An antibody Fv against a Bacillota N-acetyltransferase

The starting design is an antibody Fv whose VH and VL chains sit on a patch made mostly of loops on an N-acetyltransferase from Bacillota.

Target: MIIINMPLKREYIRELLDQKTYEGIAYRFVKQESMKMYFEASEESERAASVAKAVIKKSELGPALFFMVEYVR

Starting design: VH: EVQLVQSGAEVKKPGSSVKVSCKASGGFFEGYLISWVRQAPGQGLEWMGGIIPIEGIIMYAQKFQGRVTITADESTSTAYMELSSLRSEDTAVYYCARHRLDIDLPVIWGQGTLVTVSS VL: NFMLTQPHSVSESPGKTVTISCTRSSGSIDDEIVYWYQQRPGSAPTTVIYRNDKRPSGVPDRFSGSIDSSSNSASLTISGLKTEDEADYYCQSIDGGDFSLVFGGGTKLTVL

Predicted complex (target, then binder):
């Protein structure tokens, strides 16, 4: 499970990642609880968290956003 | 020029409550985090909690959970922090601070509100 | 959660340069934005550095911020020290997990 703590712009993040593949890793939105967004990844690993973080950072809004991405087994 | 203006100093008895206000001249409708930070005499800065008004998200430091209530009134651009069951160790200057979470802006601090809890 | 550790005090002569360190205890200093505040006695904190290395309008360019990934630390550097720089200095980050503010313990700068 990939968890993204995102206080702002959660729909932007969902559109960026849900049903998308980056560096061979496919992401699927599962649920949102407050500012936490839960995603499944086709590879459940720390690499999946790092790839998602890089994708957000390189996106149009990402450089100024406060967020955290973590992998939880 | 954006300013955070806080309510005036208060003297309180142990066991009572205090409610401090923080009015922003620039409003709260954007991606702001409004935080409450206190400083006991001769001590450093201690986070108490915060609010993201546009999202309705409120956070409390675990140390203050159950004693602190943070609210905002968007119509007046004012945030509030209420601390209950006051003790002498709650004597401090209480600050509000404003961070922007989605654009590169400097942090703005309120002038501080001295709360003295006299036994 | 992580901690930010600062030296308790630093001192230096007018015209010289001082560097105040801010070391992150766990996780990477690169993961969270670092802010620096100046607090003169009896006054509220004011921002001297935001987003690691940016100066607000009105802050002299002799104030600079930097990040060192290898030592897991941030630094505030003040060149051309003036007696008016004598103050307490705090670093601060926002914890991305719960958006709590994490403050360093503060550094008292004395300008001799």
């Amino acid at each position: 499970m990939i968890i993204i703590n995102m206080p702002l712009k959660r729909e932007y993040i969902r559109e960026l990642l849900d049903q998308k593949t980056y560096e061979g890793i496919a992401y699927r939105f599962v649920k949102q609880e407050s500012m936490k967004m839960y995603f499944e990844a086709s590879e459940e690993s720390e690499r999946a968290a790092s790839v998602a973080k890089a994708v957000i950072k390189k996106s149009e809004l990402g450089p100024a956003l406060f967020f955290m991405v973590e992998y939880v087994r | 020029e954006v300013q955070l203006v806080q309510s005036g100093a208060e003297v309180k008895k142990p066991g009572s409550s205090v409610k401090v206000s923080c009015k922003a001249s620039g409003g709260f409708f954007e991606g702001y985090l409004i935080s409450w930070v206190r400083q006991a005499p001769g001590q450093g800065l201690e986070w108490m909690g915060g609010i993201i008004p546009i999202e309705g998200i409120i956070m409390y430091a675990q140390k203050f959970q159950g004693r602190v209530t943070i609210t905002a009134d968007e119509s007046t651009s004012t945030a509030y922090m209420e601390l209950s069951s006051l003790r002498s160790e709650d004597t401090a200057v209480y600050y509000c601070a404003r961070h922007r979470l989605d654009i590169d802006l400097p942090v703005i601090w309120g002038q501080g509100t001295l709360v003295t809890v006299s036994s | 959660n992580f901690m930010l550790t600062q030296p308790h005090s630093v001192s230096e002569s007018p015209g010289k340069t001082v560097t105040i360190s801010c070391t992150r205890s766990s996780g990477s200093i690169d993961d969270e934005i670092v802010y620096w505040y100046q607090q003169r006695p009896g006054s509220a904190p004011t921002t001297v550095i935001y987003r690691n290395d940016k100066r607000p309008s009105g802050v002299p360019d002799r104030f600079s911020g930097s990040i060192d990934s290898s030592s897991n630390s941030a630094s505030l550097t003040i060149s051309g020290l003036k007696t008016e720089d004598e103050a307490d200095y705090y670093c601060q980050s926002i914890d991305g997990g719960d958006f709590s503010l994490v403050f360093g313990g503060g550094t008292k700068l004395t300008v001799l």

Binder residues carry a VH or VL label and target residues do not; numbering is sequential along each chain. All structures and effects come from comparing computer predictions, not from measurement.

At the start, VH L101 and VL I33, VL Y35, VL I94 and VL F99 gather around the target's F66. VH E55 and VH D102 lie against L8, while salt bridges join VH E55 to R10 and VL D31 to K53.

What does VL I33P do? The isoleucine, in CDR-L1, rests against F66.

Result: The mutant is predicted to bind more tightly and becomes the best design so far. Proline keeps the F66 contact, VH E30 gains a salt bridge to K9, and VL R51 moves its hydrogen bond from the backbone of P63 to that of A64. The rigid ring may steady the loop.

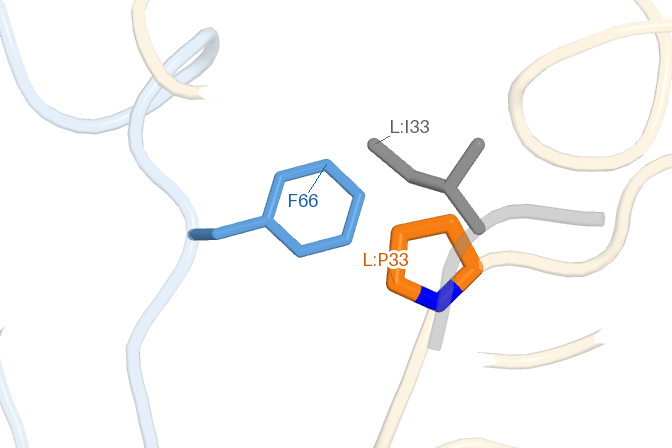
VL I33P beside F66, with the old side chain gray, the new one orange and target residues blue. Here and below, any dashes link polar atoms that lie close in one sampled model; the discussion ignores those that don't recur across predictions.

What follows from VH D102A/VL G96R? The aspartate lies against L8, and the glycine only grazes N5 and M68.

Result: Predicted binding is far weaker, and the pair is dropped. No reliable pose emerges, so contacts cannot explain the loss. Trimming the aspartate or crowding CDR-L3 with arginine could each be responsible.

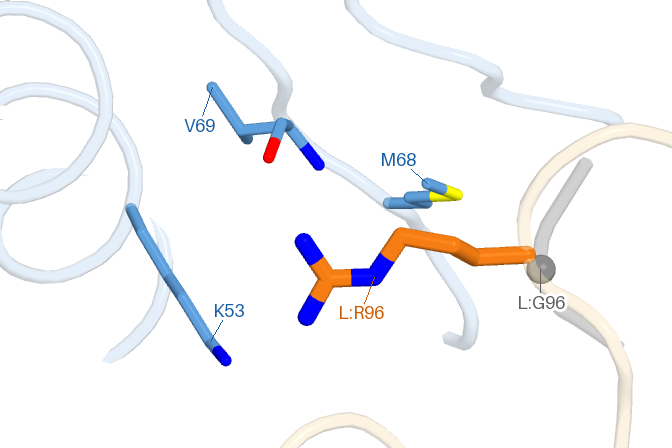
VL G96R laid onto the earlier pose, with K53, M68 and V69.

How does VL D30E/Y35L fare? The aspartate now makes only marginal contact with K53, while the tyrosine leans on F66.

Result: This mutant is expected to bind more weakly and is set aside. Its placement is uncertain. Losing an aromatic neighbor of F66 is a plausible cause, but the two mutations are not separated.

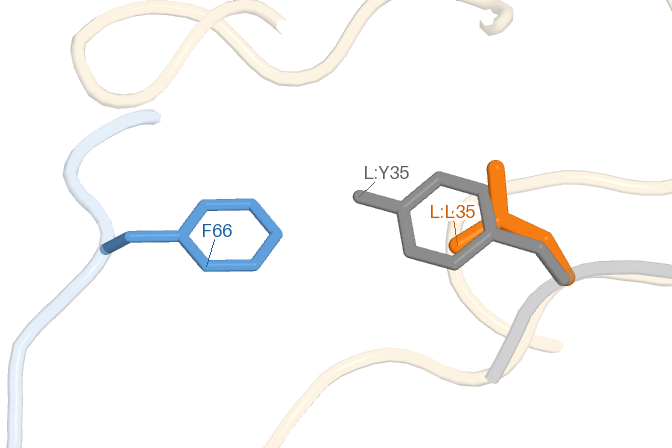
VL Y35L overlaid on the earlier pose beside F66.

What about VL F99V? This CDR-L3 phenylalanine touches N5, P7, M35 and F66.

Result: The prediction is much weaker binding, so phenylalanine stays. There is no dependable pose, but valine is probably too short to span the surface that the ring covers.

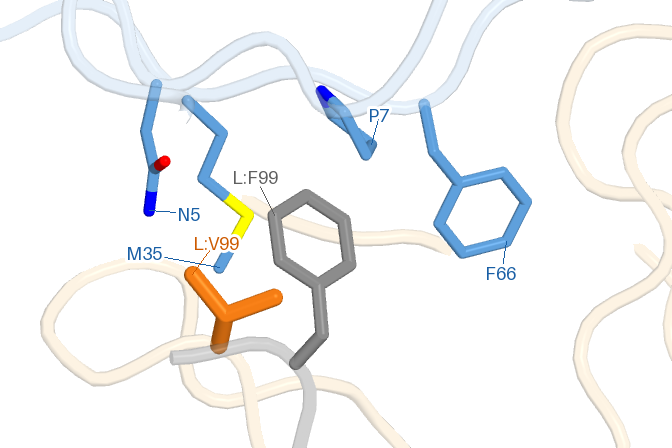
VL F99V on the earlier pose, among N5, P7, M35 and F66.

What happens with VH E55N/L101F? The glutamate touches L8 and pairs with R10. The leucine contacts P7, L8 and F66, and its backbone hydrogen-bonds to that of F66.

Result: The mutant is predicted to bind far more weakly, and neither mutation is kept. With no trustworthy pose, one can only suspect the lost charge pair, an oversized ring in the leucine's place, or both.

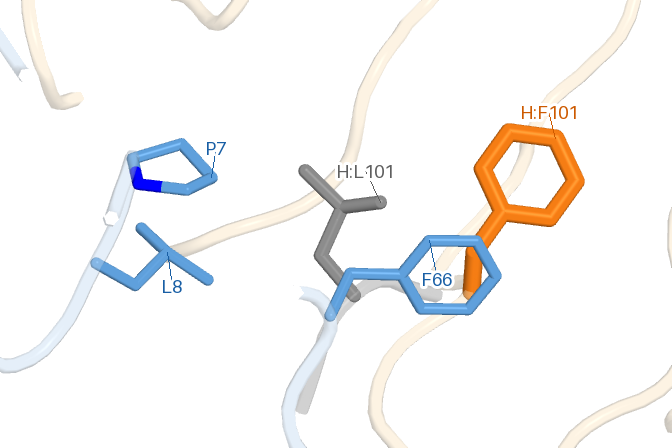
VH L101F laid onto the earlier pose, with P7, L8 and F66.

How does VH I103K/VL E32F compare? The isoleucine brushes A64, and the glutamate scarcely reaches F67 and M68.

Result: Tighter binding is predicted, making this the best design so far. The lysine still only brushes A64, but the new phenylalanine settles against F66, F67 and M68, and VL F99 also reaches F67. Replacing a charge with a ring beside this hydrophobic stretch likely helps, although neither mutation is tested alone.

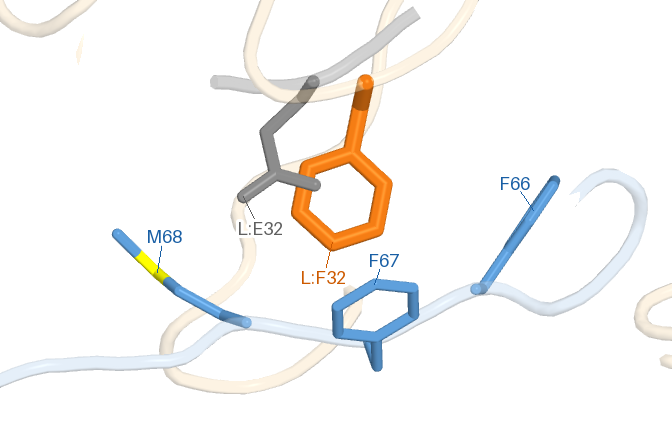
VL E32F with F66, F67 and M68.

What does VH E55W do? It replaces the CDR-H2 glutamate that lies on L8 and forms the salt bridge with R10.

Result: Modelled binding is far weaker, and glutamate stays. The mutant cannot be placed with confidence. Tryptophan is bulky and, like the earlier asparagine, uncharged, which suggests that pairing with R10 matters.

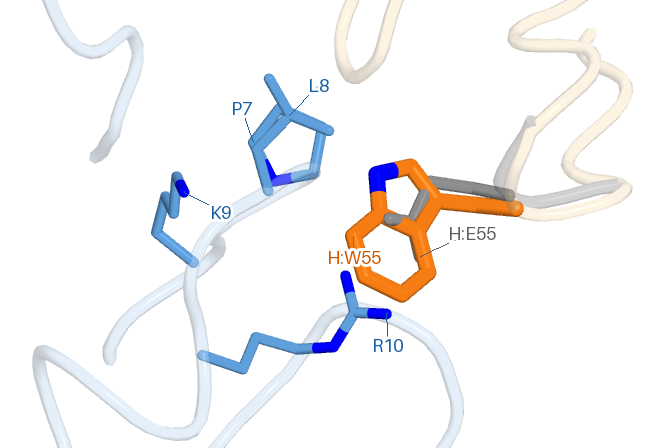
VH E55W overlaid on the earlier pose, near P7, L8, K9 and R10.

What comes of VH L101Q/VL F32Q? The leucine touches P7, L8 and F66, and the phenylalanine covers F66, F67 and M68.

Result: The mutant is predicted to bind more weakly and is discarded. VH Q101 touches only F66, without the backbone hydrogen bond, and VL Q32 trades its packing for a hydrogen bond to the F67 backbone. Elsewhere, VH I52 meets P7, VH E30 loses K9, and VL R51 leaves F66 and bonds to the P63 backbone. The new polar contacts apparently do not repay the lost hydrophobic ones.

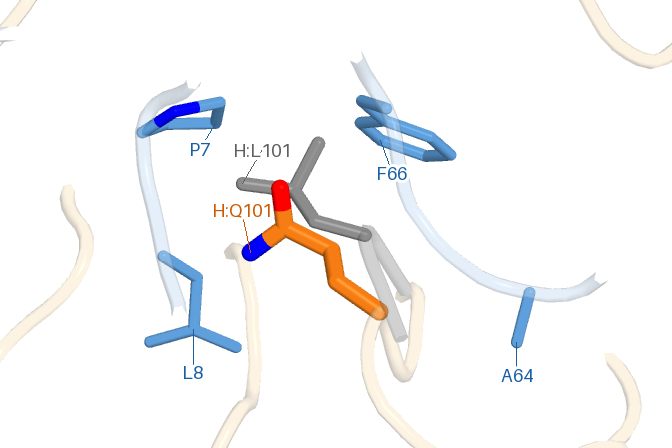
VH L101Q with P7, L8, A64 and F66.

And VH L101F/VL F32E? The same leucine on P7, L8 and F66 becomes aromatic, while the ring on F66, F67 and M68 reverts to glutamate.

Result: Computed binding is far weaker, so both are rejected. No reliable pose is found. The reversion presumably gives up hydrophobic packing, and both mutants containing VH L101F fare badly, though neither isolates it.

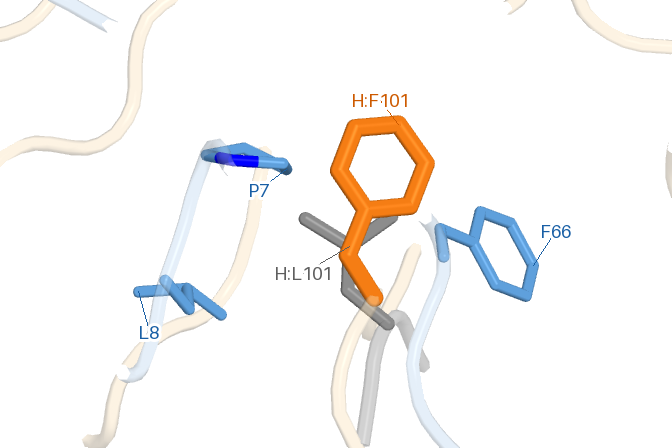
VH L101F beside P7, L8 and F66.

What is the effect of VL R51K? This CDR-L2 arginine lies against A64 and F66 and hydrogen-bonds to the A64 backbone.

Result: Predicted binding is essentially unchanged, and arginine is retained. Lysine keeps only the F66 contact, which suggests that the bond to A64 adds little.

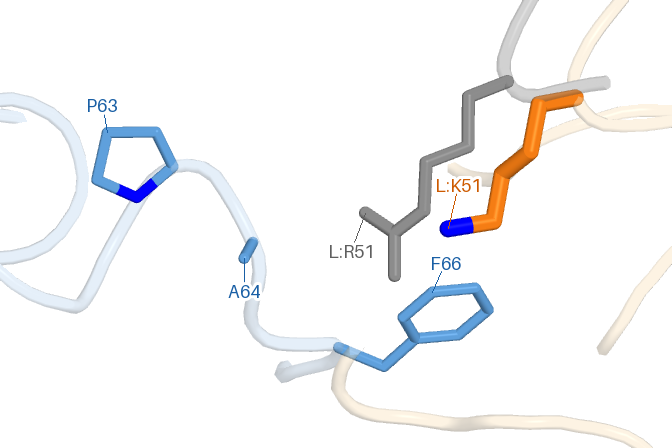
VL R51K with P63, A64 and F66.

How does VL F99R fare? The phenylalanine now spans N5, P7, M35, F66 and F67.

Result: This mutant is expected to bind much more weakly and is not kept. Its pose is unresolved, but a charge probably suits this largely nonpolar patch poorly. Together with valine, it points to a need for a broad hydrophobic side chain.

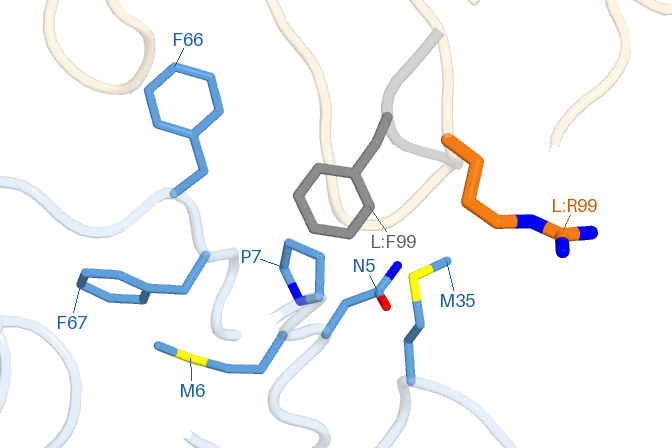
VL F99R on the earlier pose, among N5, M6, P7, M35, F66 and F67.

What happens with VH Y32D/H99E? Neither original residue has a steady contact with the target.

Result: Weaker binding is predicted, and the pair is dropped. VH E99 reaches F66, while VH D32 makes no lasting contact. A carboxylate beside the F66 ring may be costly, or the tyrosine may have supported the binder's loops.

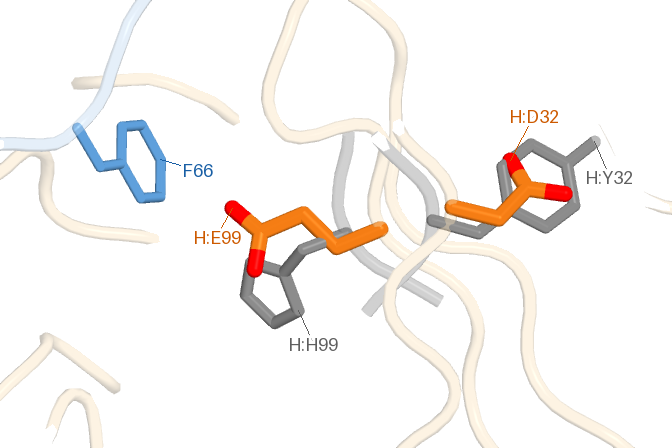
VH Y32D/H99E shown with F66.

What follows from VH D102L/VL G96S? The aspartate rests on L8, and the glycine backbone now hydrogen-bonds to N5.

Result: The mutant is predicted to bind far more weakly, so both original residues stay. No dependable pose shows why. These positions again change together, leaving the aspartate's own contribution unknown.

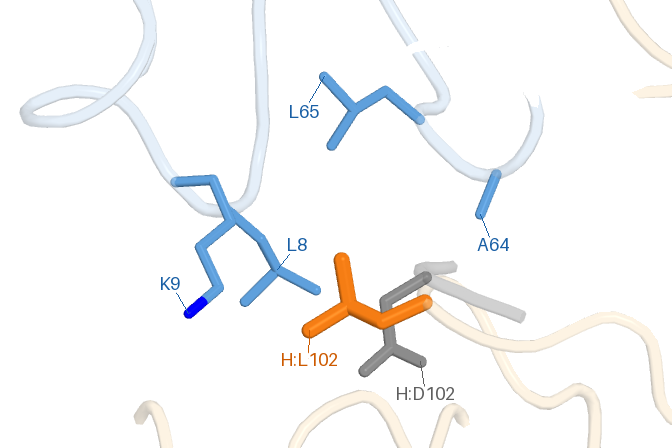
VH D102L with L8, K9, A64 and L65.

What does VL G96D do alone? It adds an acidic side chain to the glycine whose backbone bonds to N5.

Result: Predicted binding weakens, and glycine remains. The aspartate touches M68, but the bond to N5 is gone. Glycine may allow a loop shape that side chains disfavor, which also fits the arginine and serine mutants.

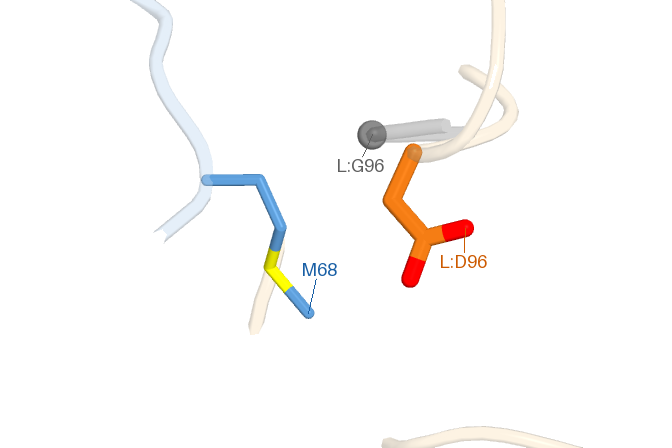
VL G96D beside M68.

How does VH H99L/VL G97T compare? The histidine has no steady target contact, and this glycine also bonds to N5 through its backbone.

Result: The mutant is predicted to bind more tightly, and both mutations are kept. Leucine meets F66, and threonine preserves the N5 bond while reaching M68, although the salt bridge from VH E30 to K9 is lost. Either new contact could explain the gain; leucine plausibly suits F66 better than glutamate does.

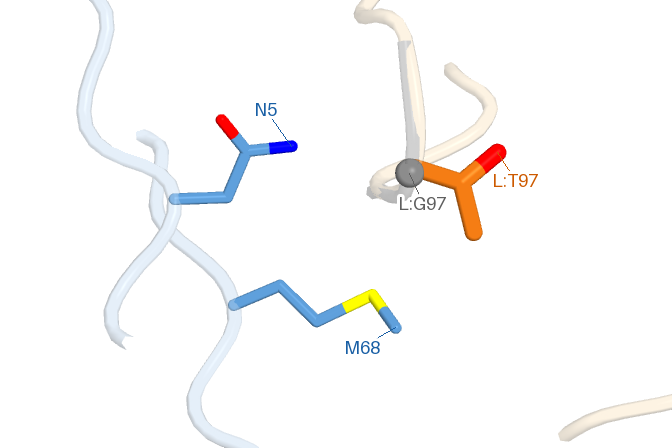
VL G97T with N5 and M68.

The best design overall carries VH H99L/I103K and VL E32F/P33 from I33P/G97T, that is, two changes in VH and three in VL. It is predicted to bind far more tightly than the start, with moderate confidence in the modelled interface.

Final design: VH: EVQLVQSGAEVKKPGSSVKVSCKASGGFFEGYLISWVRQAPGQGLEWMGGIIPIEGIIMYAQKFQGRVTITADESTSTAYMELSSLRSEDTAVYYCARLRLDKDLPVIWGQGTLVTVSS VL: NFMLTQPHSVSESPGKTVTISCTRSSGSIDDFPVYWYQQRPGSAPTTVIYRNDKRPSGVPDRFSGSIDSSSNSASLTISGLKTEDEADYYCQSIDGTDFSLVFGGGTKLTVL

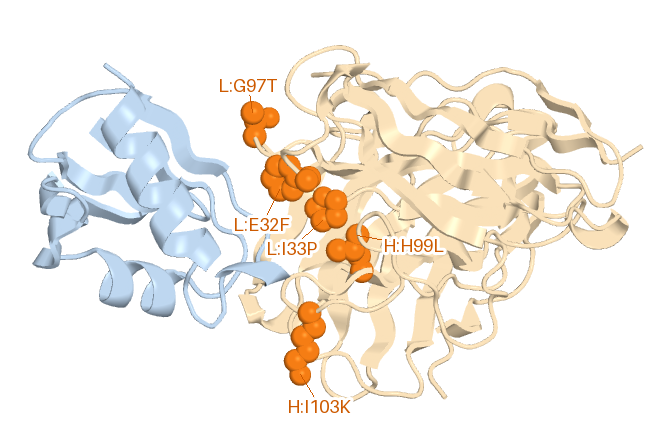
The whole final complex, with the target pale blue, the binder pale orange and side chains that differ from the start as orange spheres.

The predictions favor a hydrophobic enclosure around F66, built from VH L99, VH L101, VL F32, VL P33, VL I94 and VL F99. Aromatic rings suit VL 32 and VL 99, extending coverage to F67 and, from VL 99, to P7 and M35. Leucine is the best-supported choice at VH 101.

Around that core, they favor VH E55 paired with R10, glycine at VL 96 with its backbone bond to N5, and possibly threonine at VL 97 against M68. VH D102 and VL Y35 seem worth keeping, though that evidence comes only from paired mutations. VL 51 accepts arginine or lysine. The changes to avoid are shrinking VL F99, putting polar or charged groups in place of the hydrophobic core, giving VL G96 a side chain, and removing the acid that faces R10.